# Designing a minibinder for a DUF4168 protein

How does a small helical protein grip a site where hydrophobic side chains lie among lysines and arginine? It must cover the nonpolar surface while accommodating the positive charges around it. The target here is a DUF4168 domain-containing protein from Flavobacteriaceae, possibly a single domain of it.

Target sequence: MMKLIMFFFVLSLSGNLTEIRNLYSNVSSSKEKQQDFITYMQKADTKKPVFQAYKGAALILQSKNTTVKNDRKQLFVNGAGLIDKSVNKEPENIEIRLIRLSIQENIPKALKYNSNIQEDVTFINKNLNHIKDSELKSYVQRYVKQSKSFK

Starting binder: MSDDDLDDLTFEEFLDLVEDIAEDARERGDRSLASSAEELYERAERSGFTDEFQDEVKELLEELFDLFFDDN

Backbone model:
Amino acid sequence: MMKLIMFFFVLSLSGNLTEIRNLYSNVSSSKEKQQDFITYMQKADTKKPVFQAYKGAALILQSKNTTVKNDRKQLFVNGAGLIDKSVNKEPENIEIRLIRLSIQENIPKALKYNSNIQEDVTFINKNLNHIKDSELKSYVQRYVKQSKSFK
Amino acid sequence: MSDDDLDDLTFEEFLDLVEDIAEDARERGDRSLASSAEELYERAERSGFTDEFQDEVKELLEELFDLFFDDN
Repeated sequence: MMKLIMFFFVLSLSGNLTEIRNLYSNVSSSKEKQQDFITYMQKADTKKPVFQAYKGAALILQSKNTTVKNDRKQLFVNGAGLIDKSVNKEPENIEIRLIRLSIQENIPKALKYNSNIQEDVTFINKNLNHIKDSELKSYVQRYVKQSKSFK
Repeated sequence: MSDDDLDDLTFEEFLDLVEDIAEDARERGDRSLASSAEELYERAERSGFTDEFQDEVKELLEELFDLFFDDN
């Protein structure tokens, strides 16, 4: 009994940004990778705005796998709301801007979540060379290199 | 745009939505969905009404949504 209690580790509900970032970057590789990210974010502590933004992205991705129309709509609206709230809490957080951009540039125009693309592109271009965290800088640079919005 | 908001669109907003579906499908290489949306646009524009096309637009939106996530 005591040994089992000592070996119970509490799974980090929030994880670290590196783990979340890696899961998110793989969401387009397969349905399984997409579900891994969605499942991880269901348990995440979202008090920090960057985790809240990733949760918003997870809700939008989950909306595709939901067959009941009202539930699909609710997931999409709630996900977009979390992303927008996160930008409002930390408007100069380049990772949050990148999350919003990565969702909006890939959402069909018909879903009407696309109004901040140029704003976020402009912000990222202006601030990319000032990122001090080298892991984050590399992450943002890779996205900019591949994204059609930066051409 | 959600399915529930379709009933509140003006005629012009309805046509703009259908054109957005067509453009989204063309950008994603789905010529069948694009053609369906283009044909719906023309029929709705000629009729001057949207009521009889509501279910068809909802089906096109669901196909577009599936297309968006299946490619990723």

Every structure and binding effect described here is computed, not measured.

Initially, the binder's helix 2 lies against target P108, K109 and A110, while its helix 4 reaches target K64, R72, I107 and L111. Each variant carries mutations in the binder and is compared with its parent, the best design so far.

## The contacts around target P108 and R72

Problem: What follows from D to E at position 7 together with L to T at position 64?

Solution: The variant ranks higher and becomes the parent. Position 7 has no lasting target contact in either form, and T64 on helix 4 rests against target P108 as leucine does. Nearby, binder F65 gains target F76 and binder F68 gains target I60. The smaller threonine may let the helix settle, but neither mutation is tested alone.

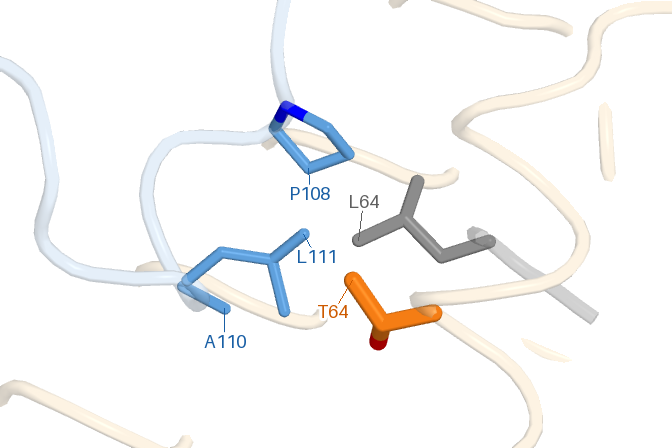
L to T at position 64, with the old side chain gray, the new one orange, and target P108, A110 and L111 blue. Only one of the repeated predictions is pictured each time, with dashes for its possible hydrogen bonds; the discussion ignores those that don't recur across predictions.

Problem: How does E to D at position 23 fare?

Solution: Its rank is essentially unchanged, so the parent stays. Both acids form a salt bridge from helix 2 to target K109, whose flexible side chain probably accommodates the shorter partner.

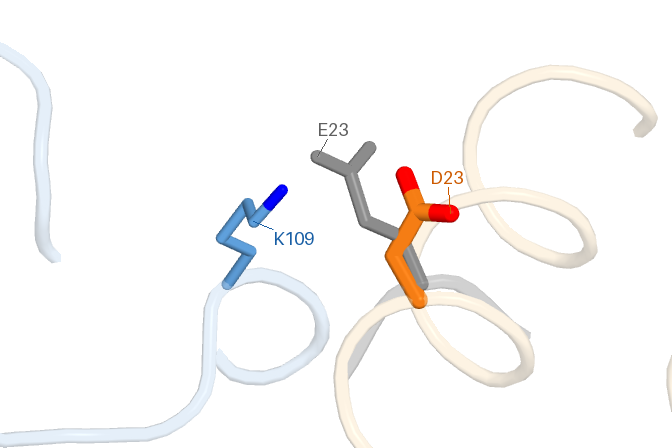
E to D at position 23, beside target K109.

Problem: What happens with D to E at position 24 plus F to W at position 65?

Solution: The pair is predicted to impair binding and is dropped. On helix 2, E24 loses the hydrogen bonds that aspartate makes to the backbone of target K109 and A110. On helix 4, W65 keeps target F76 and L111 but trades S63 and R72 for K73. Binder E27 also loses its salt bridge to target K109. Either enlargement could disturb the fit.

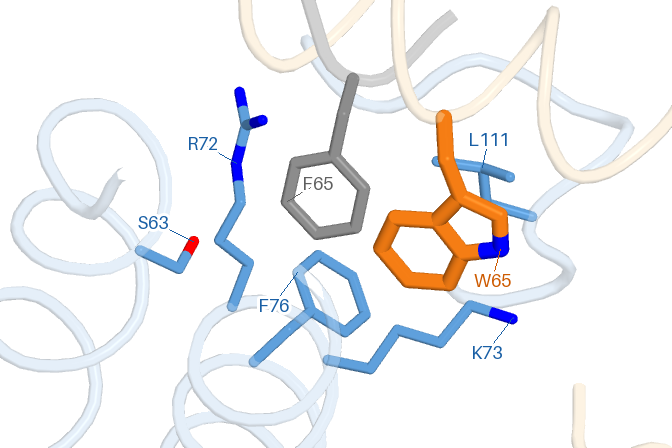
F to W at position 65, with target S63, R72, K73, F76 and L111.

Problem: How does V to I at position 57, with F to M at position 69, compare?

Solution: The modelled interface improves, and both mutations carry forward. Position 57 makes no stable target contact before or after. M69, on helix 4, keeps target K64 and adds T67 and R72. A flexible chain may suit this polar rim better than a rigid ring, though its contribution is not isolated.

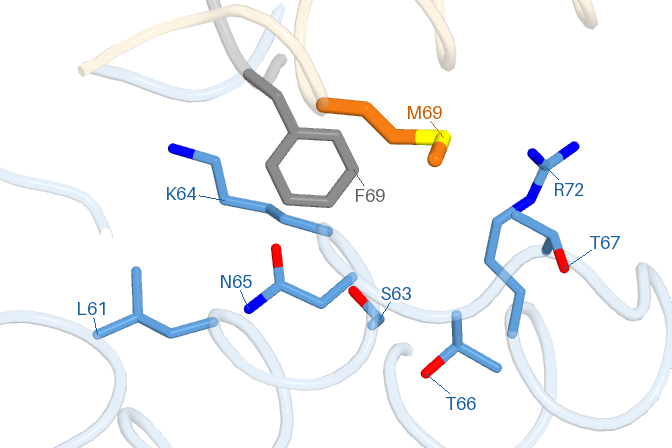
F to M at position 69, near target K64, T67 and R72.

Problem: What does I to W at position 21 do?

Solution: It ranks far lower and is discarded. I21, on helix 2, touches target A110, whereas the variant cannot be placed reliably on the target. The bulky indole probably lacks room there.

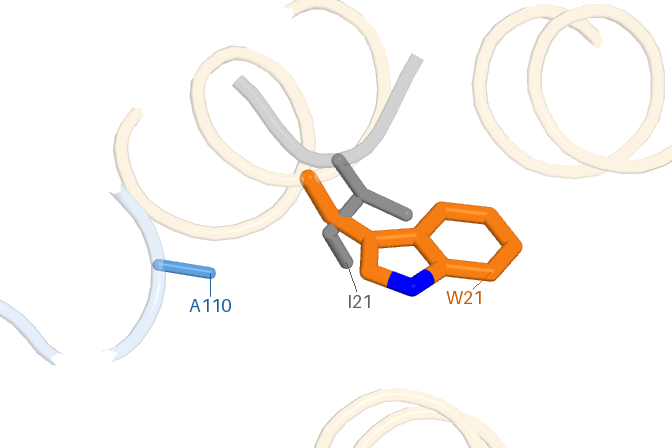
I to W at position 21, beside target A110.

## Helix 4, the tail and the neighbouring helix 2

Problem: What results from M to F at position 69 with N to P at position 72?

Solution: This variant underperforms badly in silico, leaving the parent in place. F69 keeps target K64 but exchanges T67 and R72 for I60 and L61, and binder F68 loses target L111. In the tail, proline gives up faint contacts with target S28 and K31. A new salt bridge from binder D70 to target K64 evidently does not compensate. The ring may displace the helix end, but proline could also contribute.

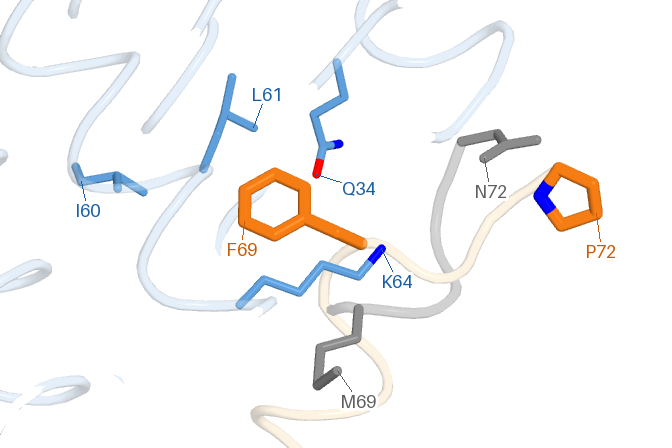
M to F at position 69 and N to P at position 72, with the old binder overlaid on the new pose near target I60, L61 and K64.

Problem: Where does F to L at position 65, with D to S at position 71, rank?

Solution: Far lower, so neither is kept. L65 holds target L111 but loses R72 and F76. In the tail, S71 replaces glancing contacts with a backbone hydrogen bond to target K64. Lost packing is a plausible cause, although this variant alone cannot separate the mutations.

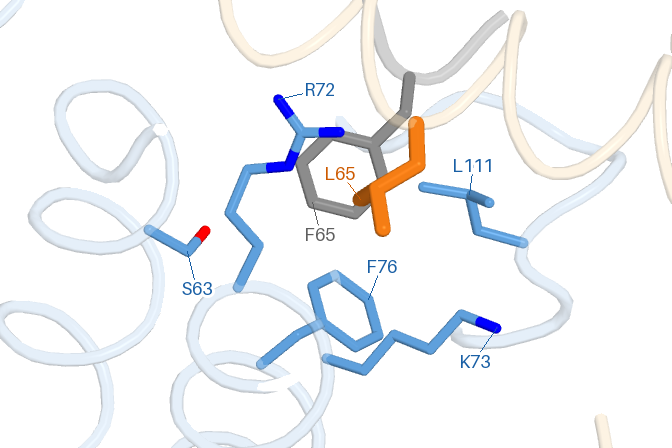
F to L at position 65, with target R72, F76 and L111.

Problem: What is the effect of E to D at position 23 plus R to E at position 28?

Solution: The combination is expected to reduce affinity and is set aside. D23 only grazes target K109, and E28 loses arginine's contact with target P108. Helix 4 also sheds some packing against target R72, F76 and L111. Since D23 alone is neutral in an earlier parent, position 28 is the likelier cause.

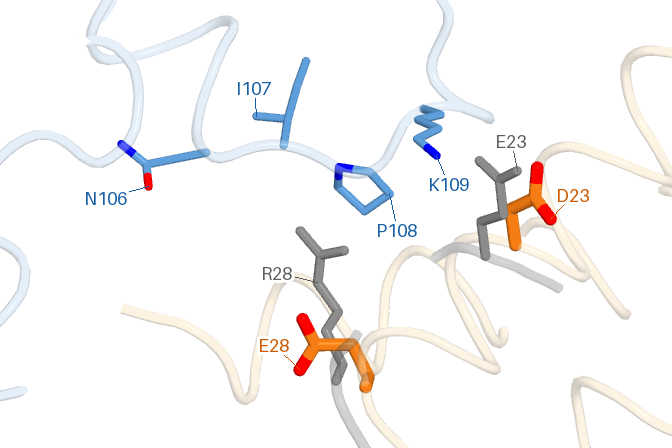
R to E at position 28 and E to D at position 23, with target N106, I107, P108 and K109.

Problem: How does the binder respond to F to R at position 68 and N to H at position 72?

Solution: The modelled interface deteriorates sharply, and the parent stands. No trustworthy bound arrangement emerges. Binder F68 normally nestles among target I60, K64, F76, I107, P108 and L111, while binder N72 merely brushes the target. Putting a positive charge into that largely hydrophobic patch is the probable, though unisolated, cost.

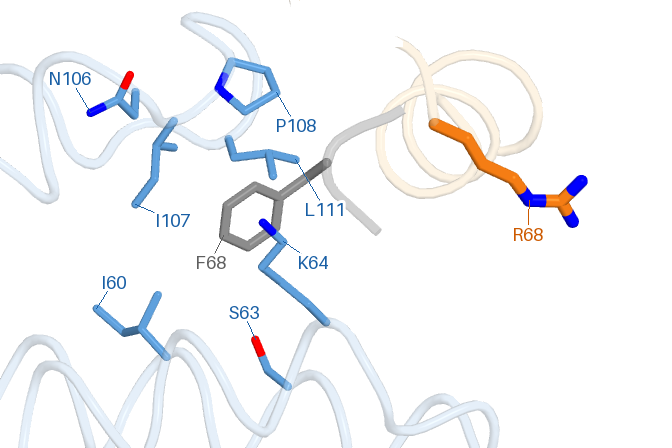
F to R at position 68, overlaid on the parent's pose among target I60, I107, P108 and L111.

Problem: What does D to S at position 71 do alone?

Solution: Predicted binding hardly changes, and the parent is retained. Aspartate skims target K64 and N106, while serine hydrogen-bonds to that lysine without evident benefit. This points to leucine at position 65 as the main liability in the earlier pairing.

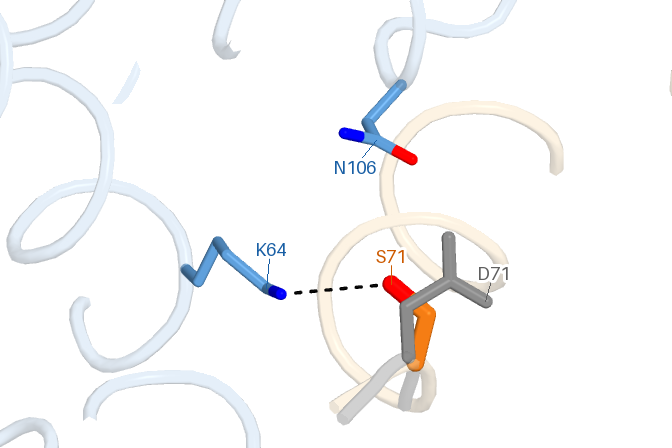
D to S at position 71, with target K64 and N106.

Problem: What comes of F to Q at position 65 together with F to I at position 68?

Solution: The variant ranks about level with the parent and is not adopted. Q65 loses target F76 but keeps L111 and R72, hydrogen-bonding to the latter's backbone. I68 still covers target I60, F76, I107 and L111. Binder M69 shifts from target K64 and R72 to L61 and N106. New hydrogen bonds may offset lost packing, so the rings appear replaceable in this combination.

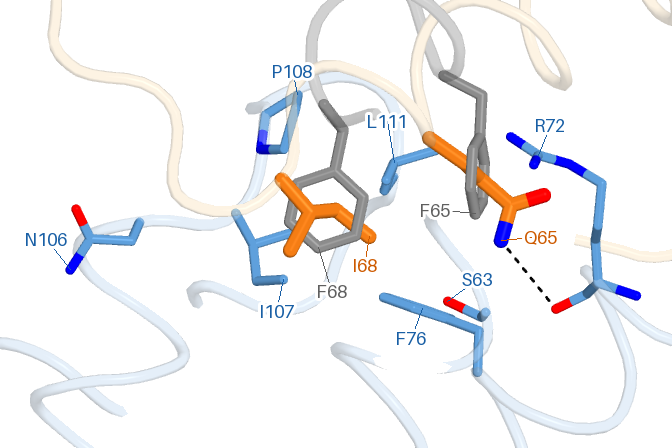
F to I at position 68 and F to Q at position 65, with target R72, F76, I107 and L111.

## Target A110 and the charged rim

Problem: How does I to Y at position 21 perform?

Solution: It is predicted to impair binding severely and is rejected. Isoleucine's contact with target A110 gives way to a complex that cannot be modelled with confidence. As with tryptophan, a large aromatic group seems not to fit.

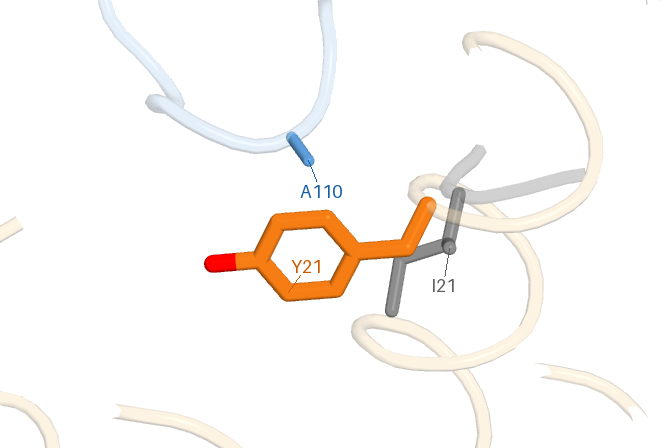
I to Y at position 21, beside target A110.

Problem: What follows from M to A at position 69?

Solution: The variant outperforms the parent by a wide margin in silico and replaces it. Alanine keeps target K64 and releases T67 and R72. Meanwhile, binder E62 gains a backbone hydrogen bond with target R72 and a salt bridge to target K73. Removing bulk plausibly lets helix 4 sit better against these basic residues.

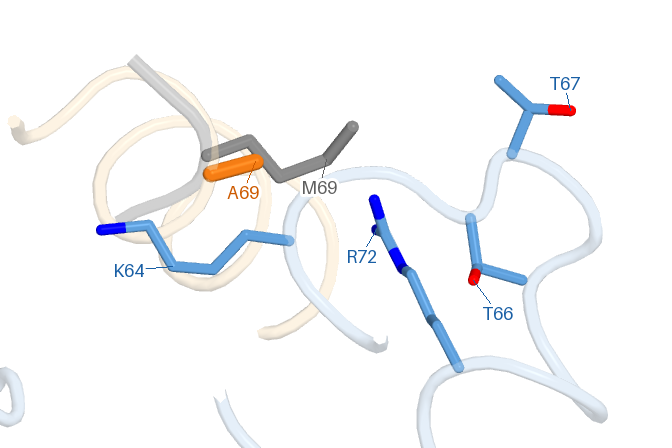
M to A at position 69, with target K64, T66, T67 and R72.

Problem: In this parent, what does E to D at position 23 do?

Solution: The ranking holds steady, and glutamate stays. Either acid pairs with target K109, suggesting that charge matters more than length here.

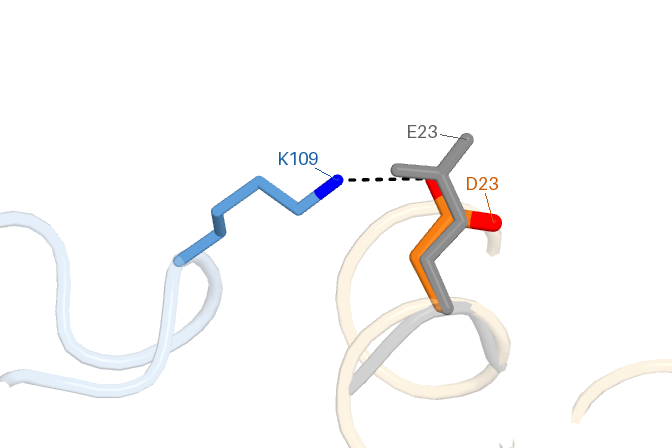
E to D at position 23, next to target K109.

Problem: What happens with D to F at position 4 plus A to G at position 25?

Solution: The pair is expected to reduce affinity greatly and is dropped. F4, on helix 1, makes a new contact with target K73, while binder E62 loses its salt bridge to that lysine and binder T64 loses target L111. Position 25 has no persistent target contact either way, but glycine could destabilize helix 2. Either mutation may be responsible.

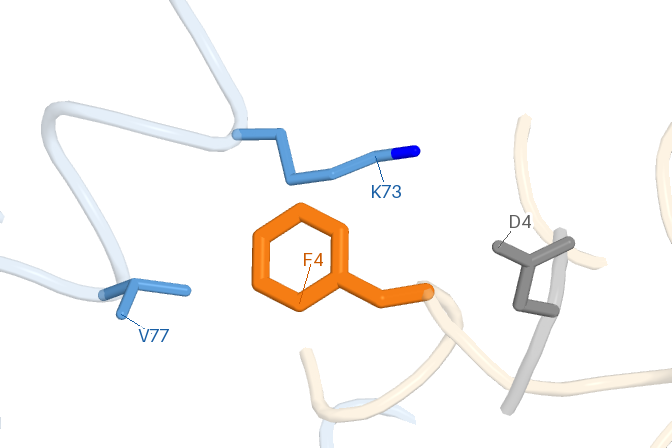
D to F at position 4, with the old binder overlaid on the new pose near target K73 and V77.

Problem: How does D to N at both positions 24 and 71 compare?

Solution: It ranks far lower, so the parent remains. The variant has no dependable placement on the target. In the parent, D24 hydrogen-bonds to the backbone of target K109 and A110, and D71 makes a backbone hydrogen bond with target K64. Because position 71 tolerates uncharged serine, suspicion falls on position 24, where an amide may accept those bonds less well than a carboxylate.

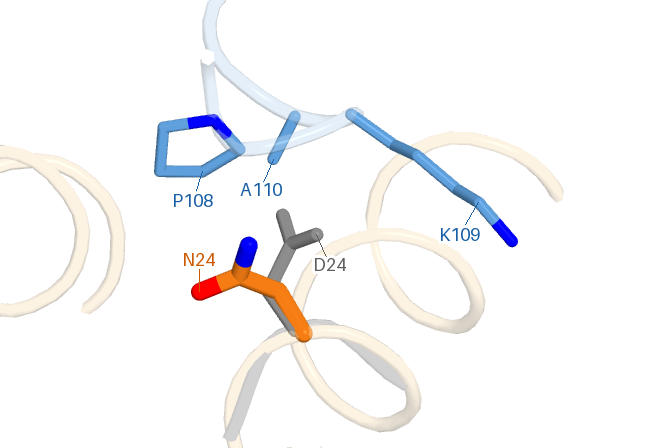
D to N at position 24, overlaid on the parent's pose beside target P108, K109 and A110.

Problem: What results from combining E to D at position 23 with D to S at position 71?

Solution: The modelled interface is about as good as before, and the parent is kept. D23 preserves the salt bridge to target K109. S71 retains the backbone hydrogen bond with target K64 and adds bonds to target K31 and K64. Such peripheral bonds probably gain little over bonds to water.

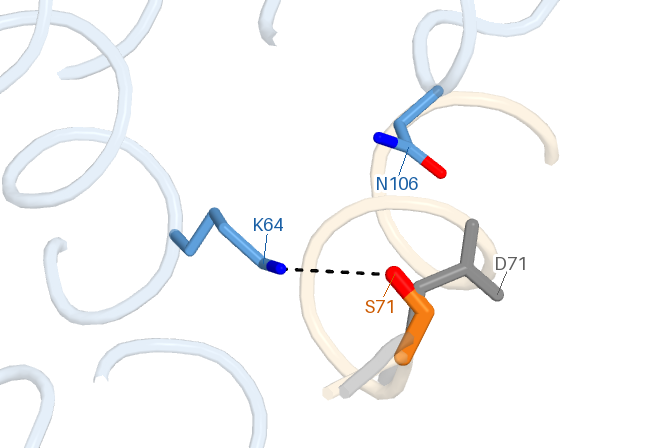
D to S at position 71, near target K64 and N106.

## The whole interface

The best design ranks far above the start. It carries D to E at position 7, V to I at position 57, L to T at position 64 and F to A at position 69, by way of methionine.

Final binder: MSDDDLEDLTFEEFLDLVEDIAEDARERGDRSLASSAEELYERAERSGFTDEFQDEIKELLEETFDLFADDN

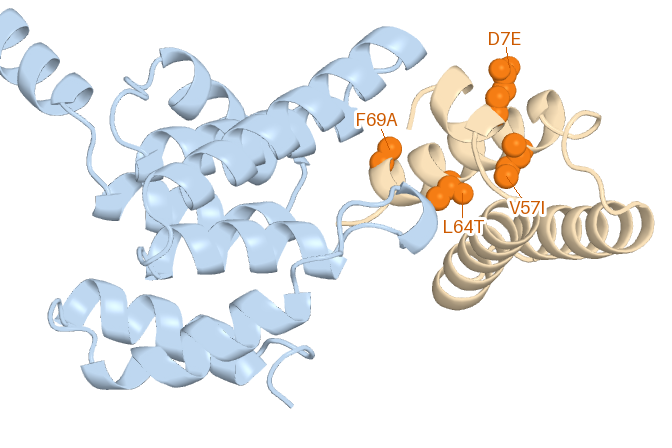
The final complex, with the target pale blue, the binder pale orange and side chains that differ from the start as orange spheres.

On binder helix 2, the predictions favor isoleucine at position 21 against target A110, aspartate at 24 to meet the backbone of target K109 and A110, and probably arginine at 28 against target P108. On helix 4, they favor a hydrophobic residue at 68, a side chain at 65 that reaches both target R72 and L111, and a small residue at 69. Binder acids D20, E23, E27, E62 and D66 complement the target's basic rim, while position 23 accepts either acid and position 71 accepts serine.

The predictions argue against large aromatics at position 21 and bulk at 69. Less certainly, because the mutations come in pairs, they also discourage lengthening or neutralizing D24, leucine or tryptophan at 65, and positive charge at 68.